Side-chain swaps in a nanobody directed at a DUF2795 domain-containing protein

The starting design is a nanobody (VHH) that sits against helices and loops of its target, a DUF2795 domain-containing protein, using CDR2, the neighbouring framework and parts of CDR1 and CDR3.

Target sequence: MSQHPSHAQSHRHPDQPSPIDVQKALQGADYPTRKRTLLETARHNHADGAVIELLDRLPDDQNFDSPAAVSKAVGQLQ

Starting nanobody: QVQLQESGGGLVQPGGSLRLSCAASGFTVSNSDLNWVRQAPEKGLEWVSAILSDEGLLYYKDSVKGRFTVSRDNAKNTLYLQMNSLKPEDAAQYYCAKEDDDSTSSAMYRGQGTQVTVSS

A model of the two together, with the target as the first chain:
């Protein structure tokens, strides 16, 4: 379960996007894809700001051939 | 050695249903990131859906969302694609594909595929 940081800041893991939050944000994406298109998809899906910020940290120069490729890249940001 | 064998294709009318199977050996389906991809005669290879080993998360191409369901049976080490409300544009050779374990590789292992034909 992810908590939205709607006031000051949360000091617990609940303010990290979960794999489920990322999956919901990327529903409907086509592959292969790149960071810019992933962000457009996530915004279209009304993803939380924490999810947008996480996806914005992905490498600009990487081509993602599948949801698994995105998941691996997100995992490496932790 | 990784091996994948697709089956369950056939001829159906528009609006019909098919269930594709992908029997796997040399790896465990529950521990793998797996995809369904397809290839139509006048198009290149097209990604359709995925099930990730992490929490069994499911992904679908927008045009199949709500009509197709990917699942797995860990006891049979088999991946499935349930296809409902089939349309002529769904006609293709369908493959299941396993992601390479090497995170720097974009290679996928796949079988010989199974043909889905949608016609009146």
């Amino acid at each position: 379960m992810s908590q939205h940081p709607s006031h000051a800041q949360s000091h617990r893991h609940p303010d990290q996007p979960s794999p489920i939050d990322v999956q919901k944000a990327l529903q409907g994406a086509d592959y292969p894809t790149r960071k810019r298109t992933l962000l457009e998809t996530a915004r279209h899906n009304h993803a939380d700001g924490a999810v947008i910020e996480l996806l914005d940290r992905l490498p600009d120069d990487q081509n993602f051939d599948s949801p698994a490729a995105v998941s691996k890249a997100v995992g490496q940001l932790q | 050695q990784v091996q994948l064998q697709e089956s369950g294709g056939g001829l159906v009318q528009p609006g019909g249903s098919l269930r594709l199977s992908c029997a796997a050996s040399g790896f465990t389906v529950s521990n793998s990131d797996l995809n369904w991809v397809r290839q139509a005669p006048e198009k290149g290879l097209e990604w359709v859906s995925a099930i990730l080993s992490d929490e069994g998360l499911l992904y679908y191409k927008d045009s199949v969302k709500g009509r197709f369901t990917v699942s797995r049976d860990n006891a049979k080490n088999t991946l499935y694609l349930q296809m409902n409300s089939l349309k002529p544009e769904d006609a293709a050779q369908y493959y299941c594909a396993k992601e390479d374990d090497d995170s720097t590789s974009s290679a996928m292992y796949r079988g010989q595929g199974t043909q889905v034909t949608v016609s009146s």

Numbering is sequential along each chain and follows no antibody scheme. Nanobody residues W47, A50, L52 and Y59 gather around target P67, while D33, L52 and E99 meet the adjacent A68. The nanobody's L57 lies across target P19, I20 and Q23, and its K61 forms a salt bridge with target D30. All structures and outcomes here come from computational prediction, with no laboratory measurement.

1. The first design combines D33G, L57G and Y59H, and comes out far behind the start in the prediction. The glycines remove side chains that rest on target A68 and on P19, I20 and Q23, while histidine offers a smaller ring to Q23 and P67. The nanobody is no longer placed reliably. Lost packing is a plausible cause, though no single swap can be blamed.

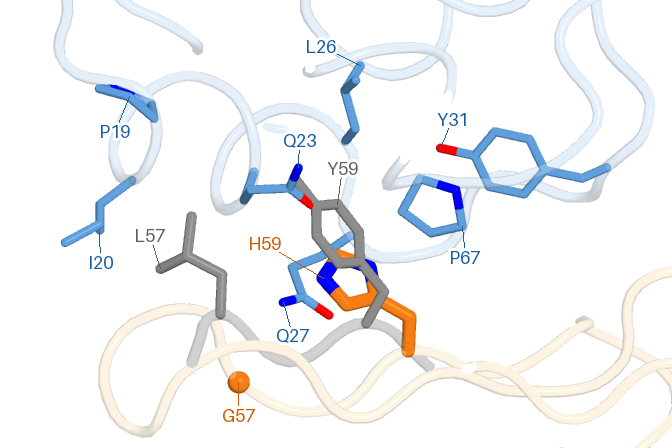
Y59H and L57G, with old side chains in gray, new ones in orange, and target P19, I20, Q23, L26, Q27, Y31 and P67 in blue. Each close-up shows one of several predicted models, with close polar atoms joined by dashes; the description keeps to bonds found in a majority of the models.

2. D33Q alone, in CDR1, is far inferior to the start by the score. Aspartate sits against target A68, whereas glutamine yields no dependable arrangement. The longer side chain may fit poorly, or the negative charge may be useful near target K72.

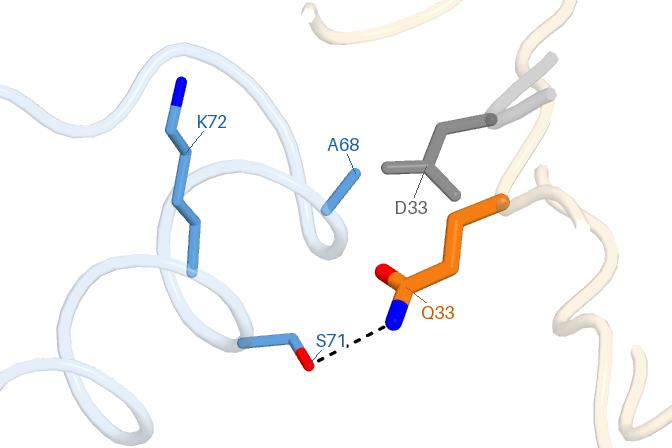
D33Q beside target A68, S71 and K72.

3. With L52D in CDR2, the prediction falls far behind the start. Leucine covers target P67 and A68, and the aspartate design has no clear docking position. Burying a charge against these nonpolar residues would probably cost hydration without supplying a polar partner.

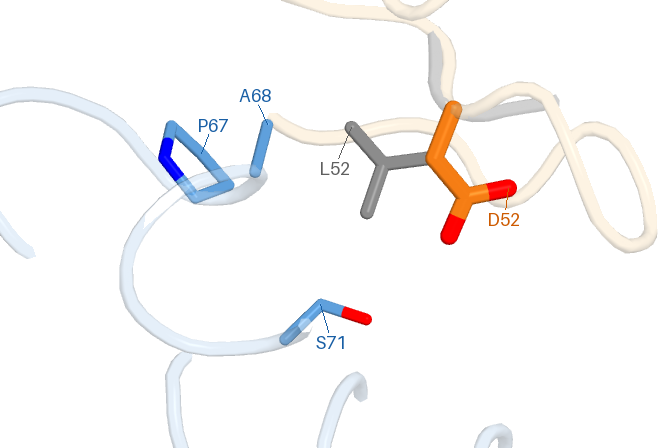
L52D laid onto the earlier design's pose, with target P67, A68 and S71.

4. The CDR3 swap E99D comes out ahead of the start and becomes the current lead. Both acids hydrogen-bond to target S66 and lie against A68, so the contacts alone do not explain the gain. Aspartate, shorter by one methylene, may make the same bond with less flexibility to give up.

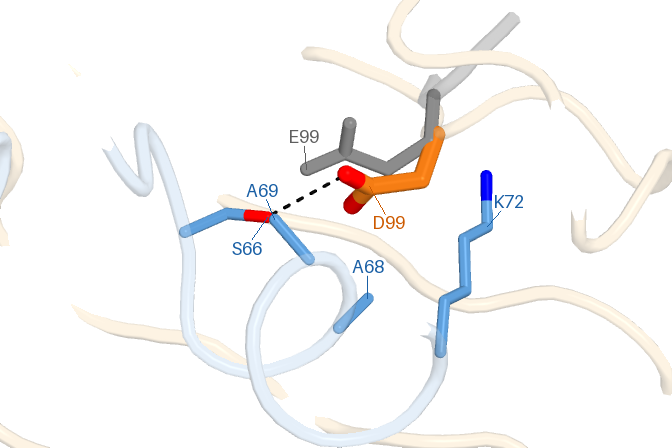
E99D with target S66, A68, A69 and K72.

5. Adding V29F, D99S and S103Y gives a design far inferior to the current lead. Beforehand, V29 in CDR1 has no consistent target contact, S103 in CDR3 only grazes target K72 and Q76, and D99 bonds to target S66. Afterwards the complex is too uncertain to read. D99S alters the clearest contact, but either new aromatic ring could also contribute.

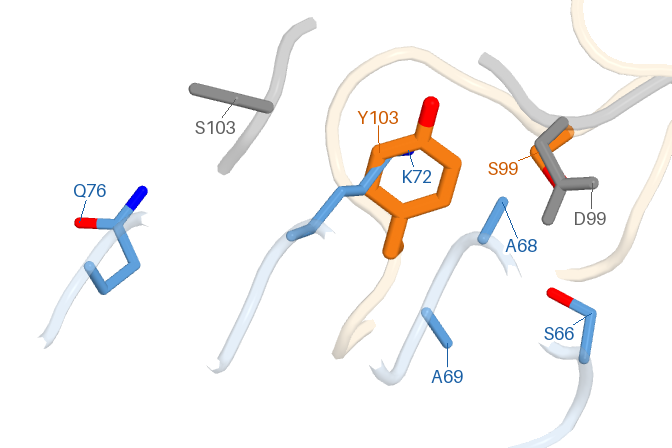
S103Y and D99S laid onto the earlier design's pose, with target S66, A68, A69, K72 and Q76.

6. E55M, L57M and D99Y together land far behind the current lead. In the lead, E55 in CDR2 brushes target I20, L57 covers P19, I20 and Q23, and D99 engages S66 and A68. No trustworthy placement emerges for the new design. Tyrosine may be too large for the aspartate's site, although its effect cannot be separated from those of the methionines.

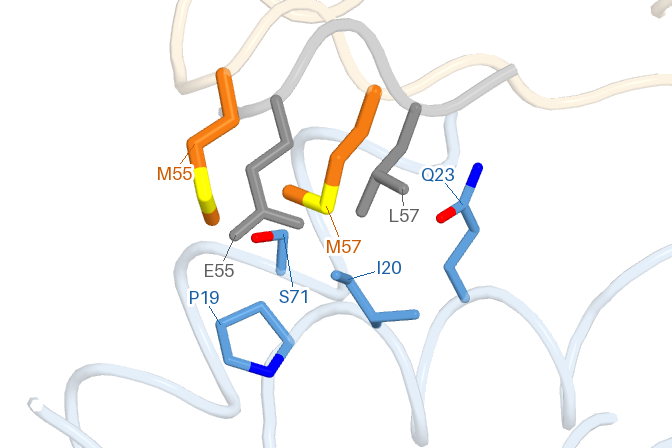
L57M and E55M near target P19, I20, Q23 and S71.

7. By the score, D99T is far inferior to the current lead. Threonine only skims target S66, without the aspartate's hydrogen bond or its packing on A68. Elsewhere, nanobody L57 leaves target I20, and nanobody D100 and D102 lose their backbone hydrogen bonds to target K72. A branched, neutral side chain seems unable to hold CDR3 as aspartate does.

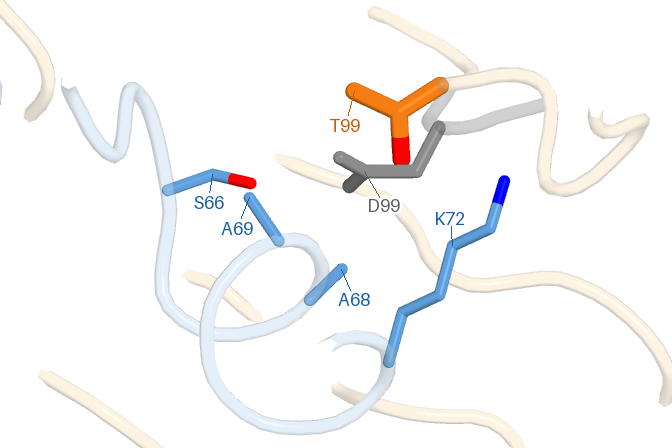
D99T with target S66, A68, A69 and K72.

8. A design carrying E55Q, L58D and D102Y comes out far ahead in the prediction and becomes the current lead, retaining D99. In the previous lead, L58 in CDR2 makes only a backbone hydrogen bond to target Q23. D58 has backbone bonds to Q23 and Q27 and also bonds to Q23 through its side chain, which leucine cannot do. Q55 remains marginal, near target P19 and I20, and Y102 in CDR3 trades a backbone bond to target K72 for a light touch.

In the framework, Y60 gains a backbone bond to target Q27, and both Y60 and D62 bond backbone to backbone with target G28. Nanobody L57 loses its packing on target I20, and S105 its backbone bond to target K72. The richer network along Q23, Q27 and G28 plausibly outweighs these losses, but the credit belongs to the swaps as a group.

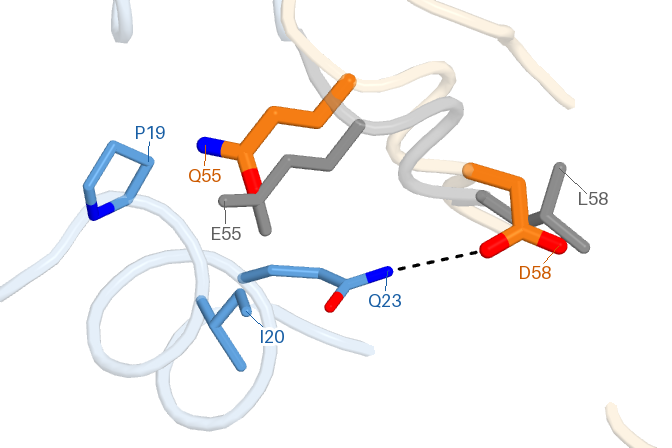
L58D and E55Q with target P19, I20 and Q23.

9. N35I, D54E and D58Y leave the design far behind the current lead, with its position on the target unresolved. In the lead, N35 in CDR1 just reaches target S66 and P67, and D54 in CDR2 just reaches P19. D58Y removes the carboxylate that bonds to target Q23, a possible cause that this combination does not isolate.

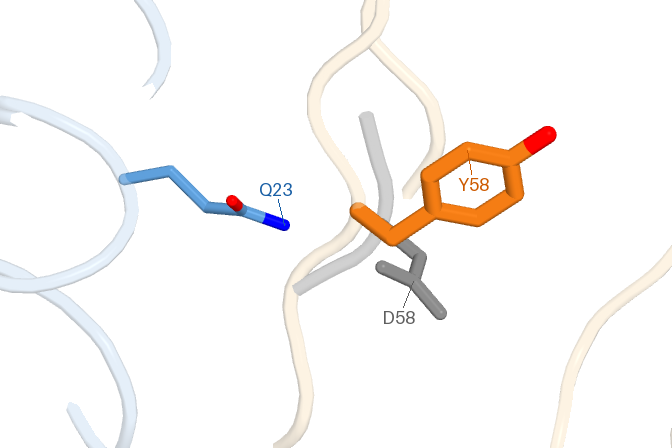
D58Y laid onto the earlier design's pose, beside target Q23.

10. D99E, which restores the original glutamate, proves far inferior to the current lead by the score. The aspartate's contacts with target S66 and A68 give way to an uncertain complex. Since the charge is unchanged, side-chain length appears to matter, in agreement with design 4.

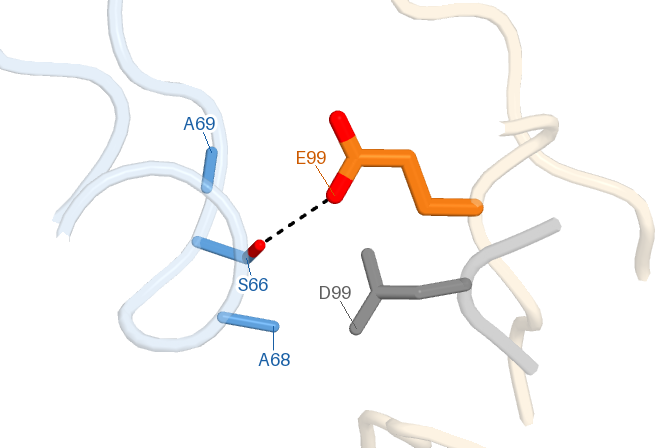
D99E with target S66, A68 and A69.

11. The single swap N35M finishes far behind the current lead in the prediction. Asparagine lightly touches target S66 and P67, whereas methionine lies against P14, S18 and I20, with the nanobody docked differently. These new contacts therefore do not simply add to the old interface, which may lack room for the longer side chain.

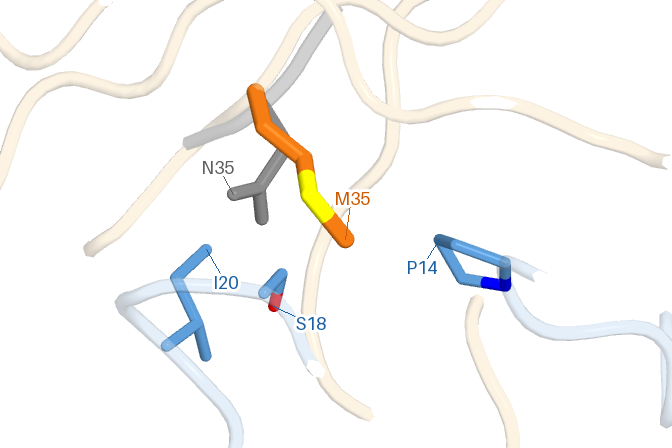
N35M with the old binder laid onto the new pose, near target P14, S18 and I20.

12. A50I in CDR2 is also far inferior to the current lead. Alanine's methyl group rests on target P67, and with isoleucine no convincing fit is found. Both residues are nonpolar, so the likely difficulty is branched bulk in a closely packed spot.

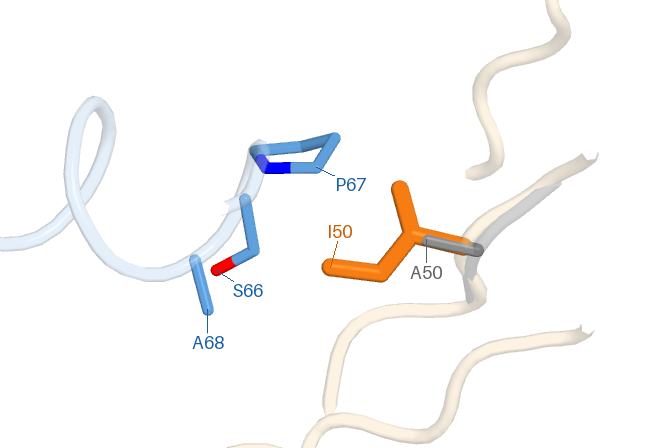
A50I laid onto the earlier design's pose, with target S66, P67 and A68.

13. Combining D33L, N35W and D101E puts the prediction far behind the current lead. D33 had packed against target A68, with N35 at the fringe of S66 and P67 and D101 at the fringe of K72. The new contacts cannot be assigned reliably. The result fits the sensitivity of positions 33 and 35 in designs 2 and 11, and says little about D101E in CDR3.

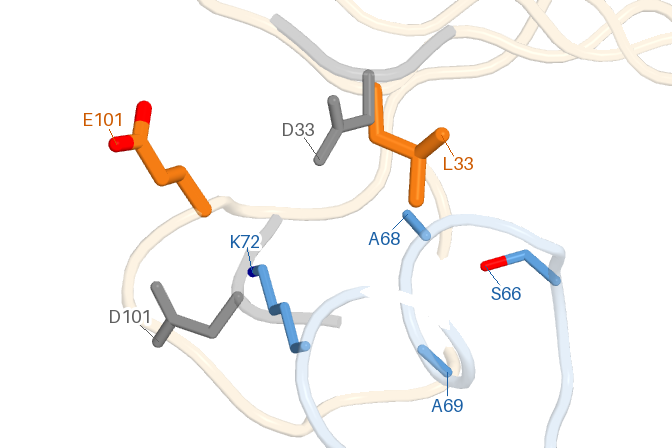
D101E and D33L laid onto the earlier design's pose, with target S66, A68, A69 and K72.

14. Exchanging leucine for its isomer, L57I, gives a design far inferior to the current lead by the score. Both side chains lie against target P19 and Q23, so the contacts leave the drop unexplained. Branching closer to the backbone might strain this part of CDR2.

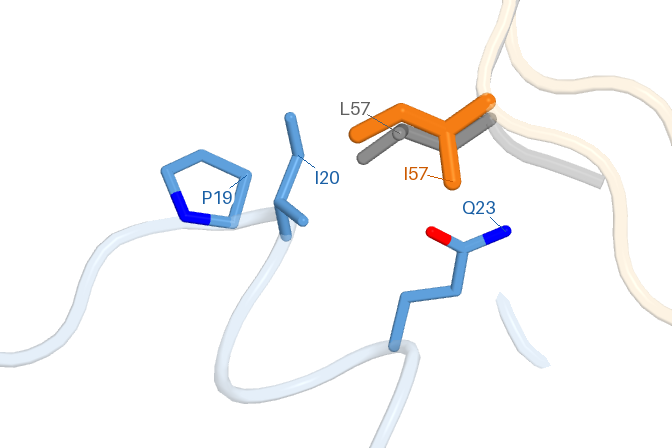
L57I with target P19, I20 and Q23.

15. With D33Y, D54Y and L57P, the design trails the current lead by a wide margin and has no well-defined pose. The replaced residues meet target A68 (D33), graze P19 (D54) and cover P19 and Q23 (L57). The tyrosines could crowd the interface and proline could distort CDR2, but their shares are unknown.

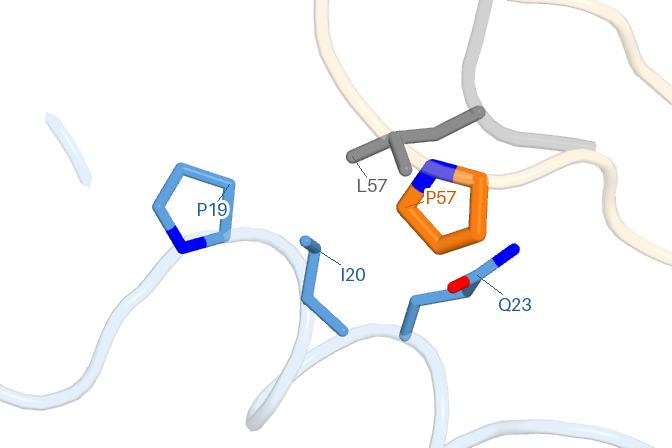
L57P laid onto the earlier design's pose, with target P19, I20 and Q23.

16. D99S, this time alone, comes out far behind the current lead. Aspartate bonds to target S66 and rests on A68, while the serine design cannot be positioned with confidence. As with threonine, a small hydroxyl side chain appears to be a poor substitute for the carboxylate.

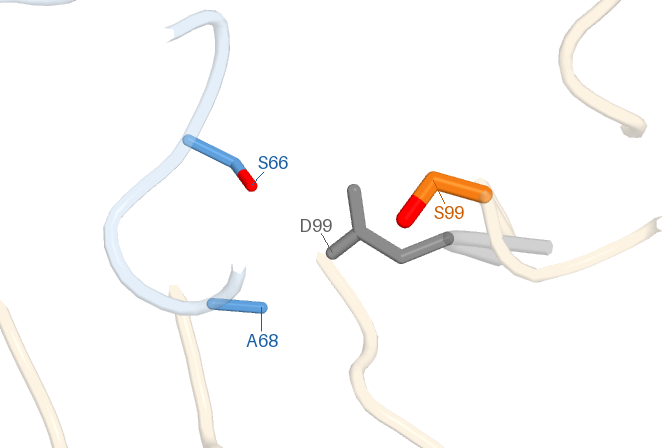
D99S laid onto the earlier design's pose, with target S66 and A68.

The best overall is design 8, which carries E55Q, L58D, E99D and D102Y. It comes out far ahead of the start, and its interface is predicted with confidence.

Final nanobody: QVQLQESGGGLVQPGGSLRLSCAASGFTVSNSDLNWVRQAPEKGLEWVSAILSDQGLDYYKDSVKGRFTVSRDNAKNTLYLQMNSLKPEDAAQYYCAKDDDYSTSSAMYRGQGTQVTVSS

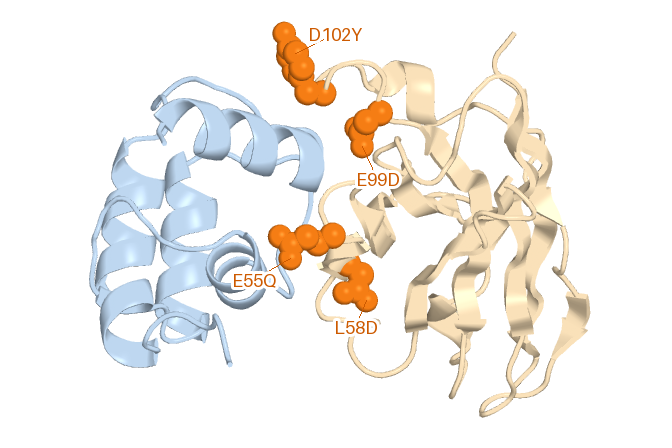
The whole final complex, with the target in pale blue, the binder in pale orange and side chains that differ from the start as orange spheres.

The predictions favor a close, largely nonpolar fit around target P67 and A68, with a small alanine at binder position 50 and leucine at 52, flanked by the rings of W47 and Y59. Beside this patch they favor short acids: D33 against target A68, and D99 bonded to target S66, where glutamate, threonine and serine all fare worse.

Along target P19 to D30, they favor leucine at binder position 57 and a hydrogen-bond network from D58, Y60 and D62 to target Q23, Q27 and G28, with the caveat that D58 arrives together with Q55 and Y102. Binder K61 keeps its salt bridge to target D30, though neither it nor W47 is varied. On this evidence, the changes to avoid are added bulk at 35 or 50, an acid at 52, glutamine at 33, isoleucine at 57, and a longer or neutral side chain at 99.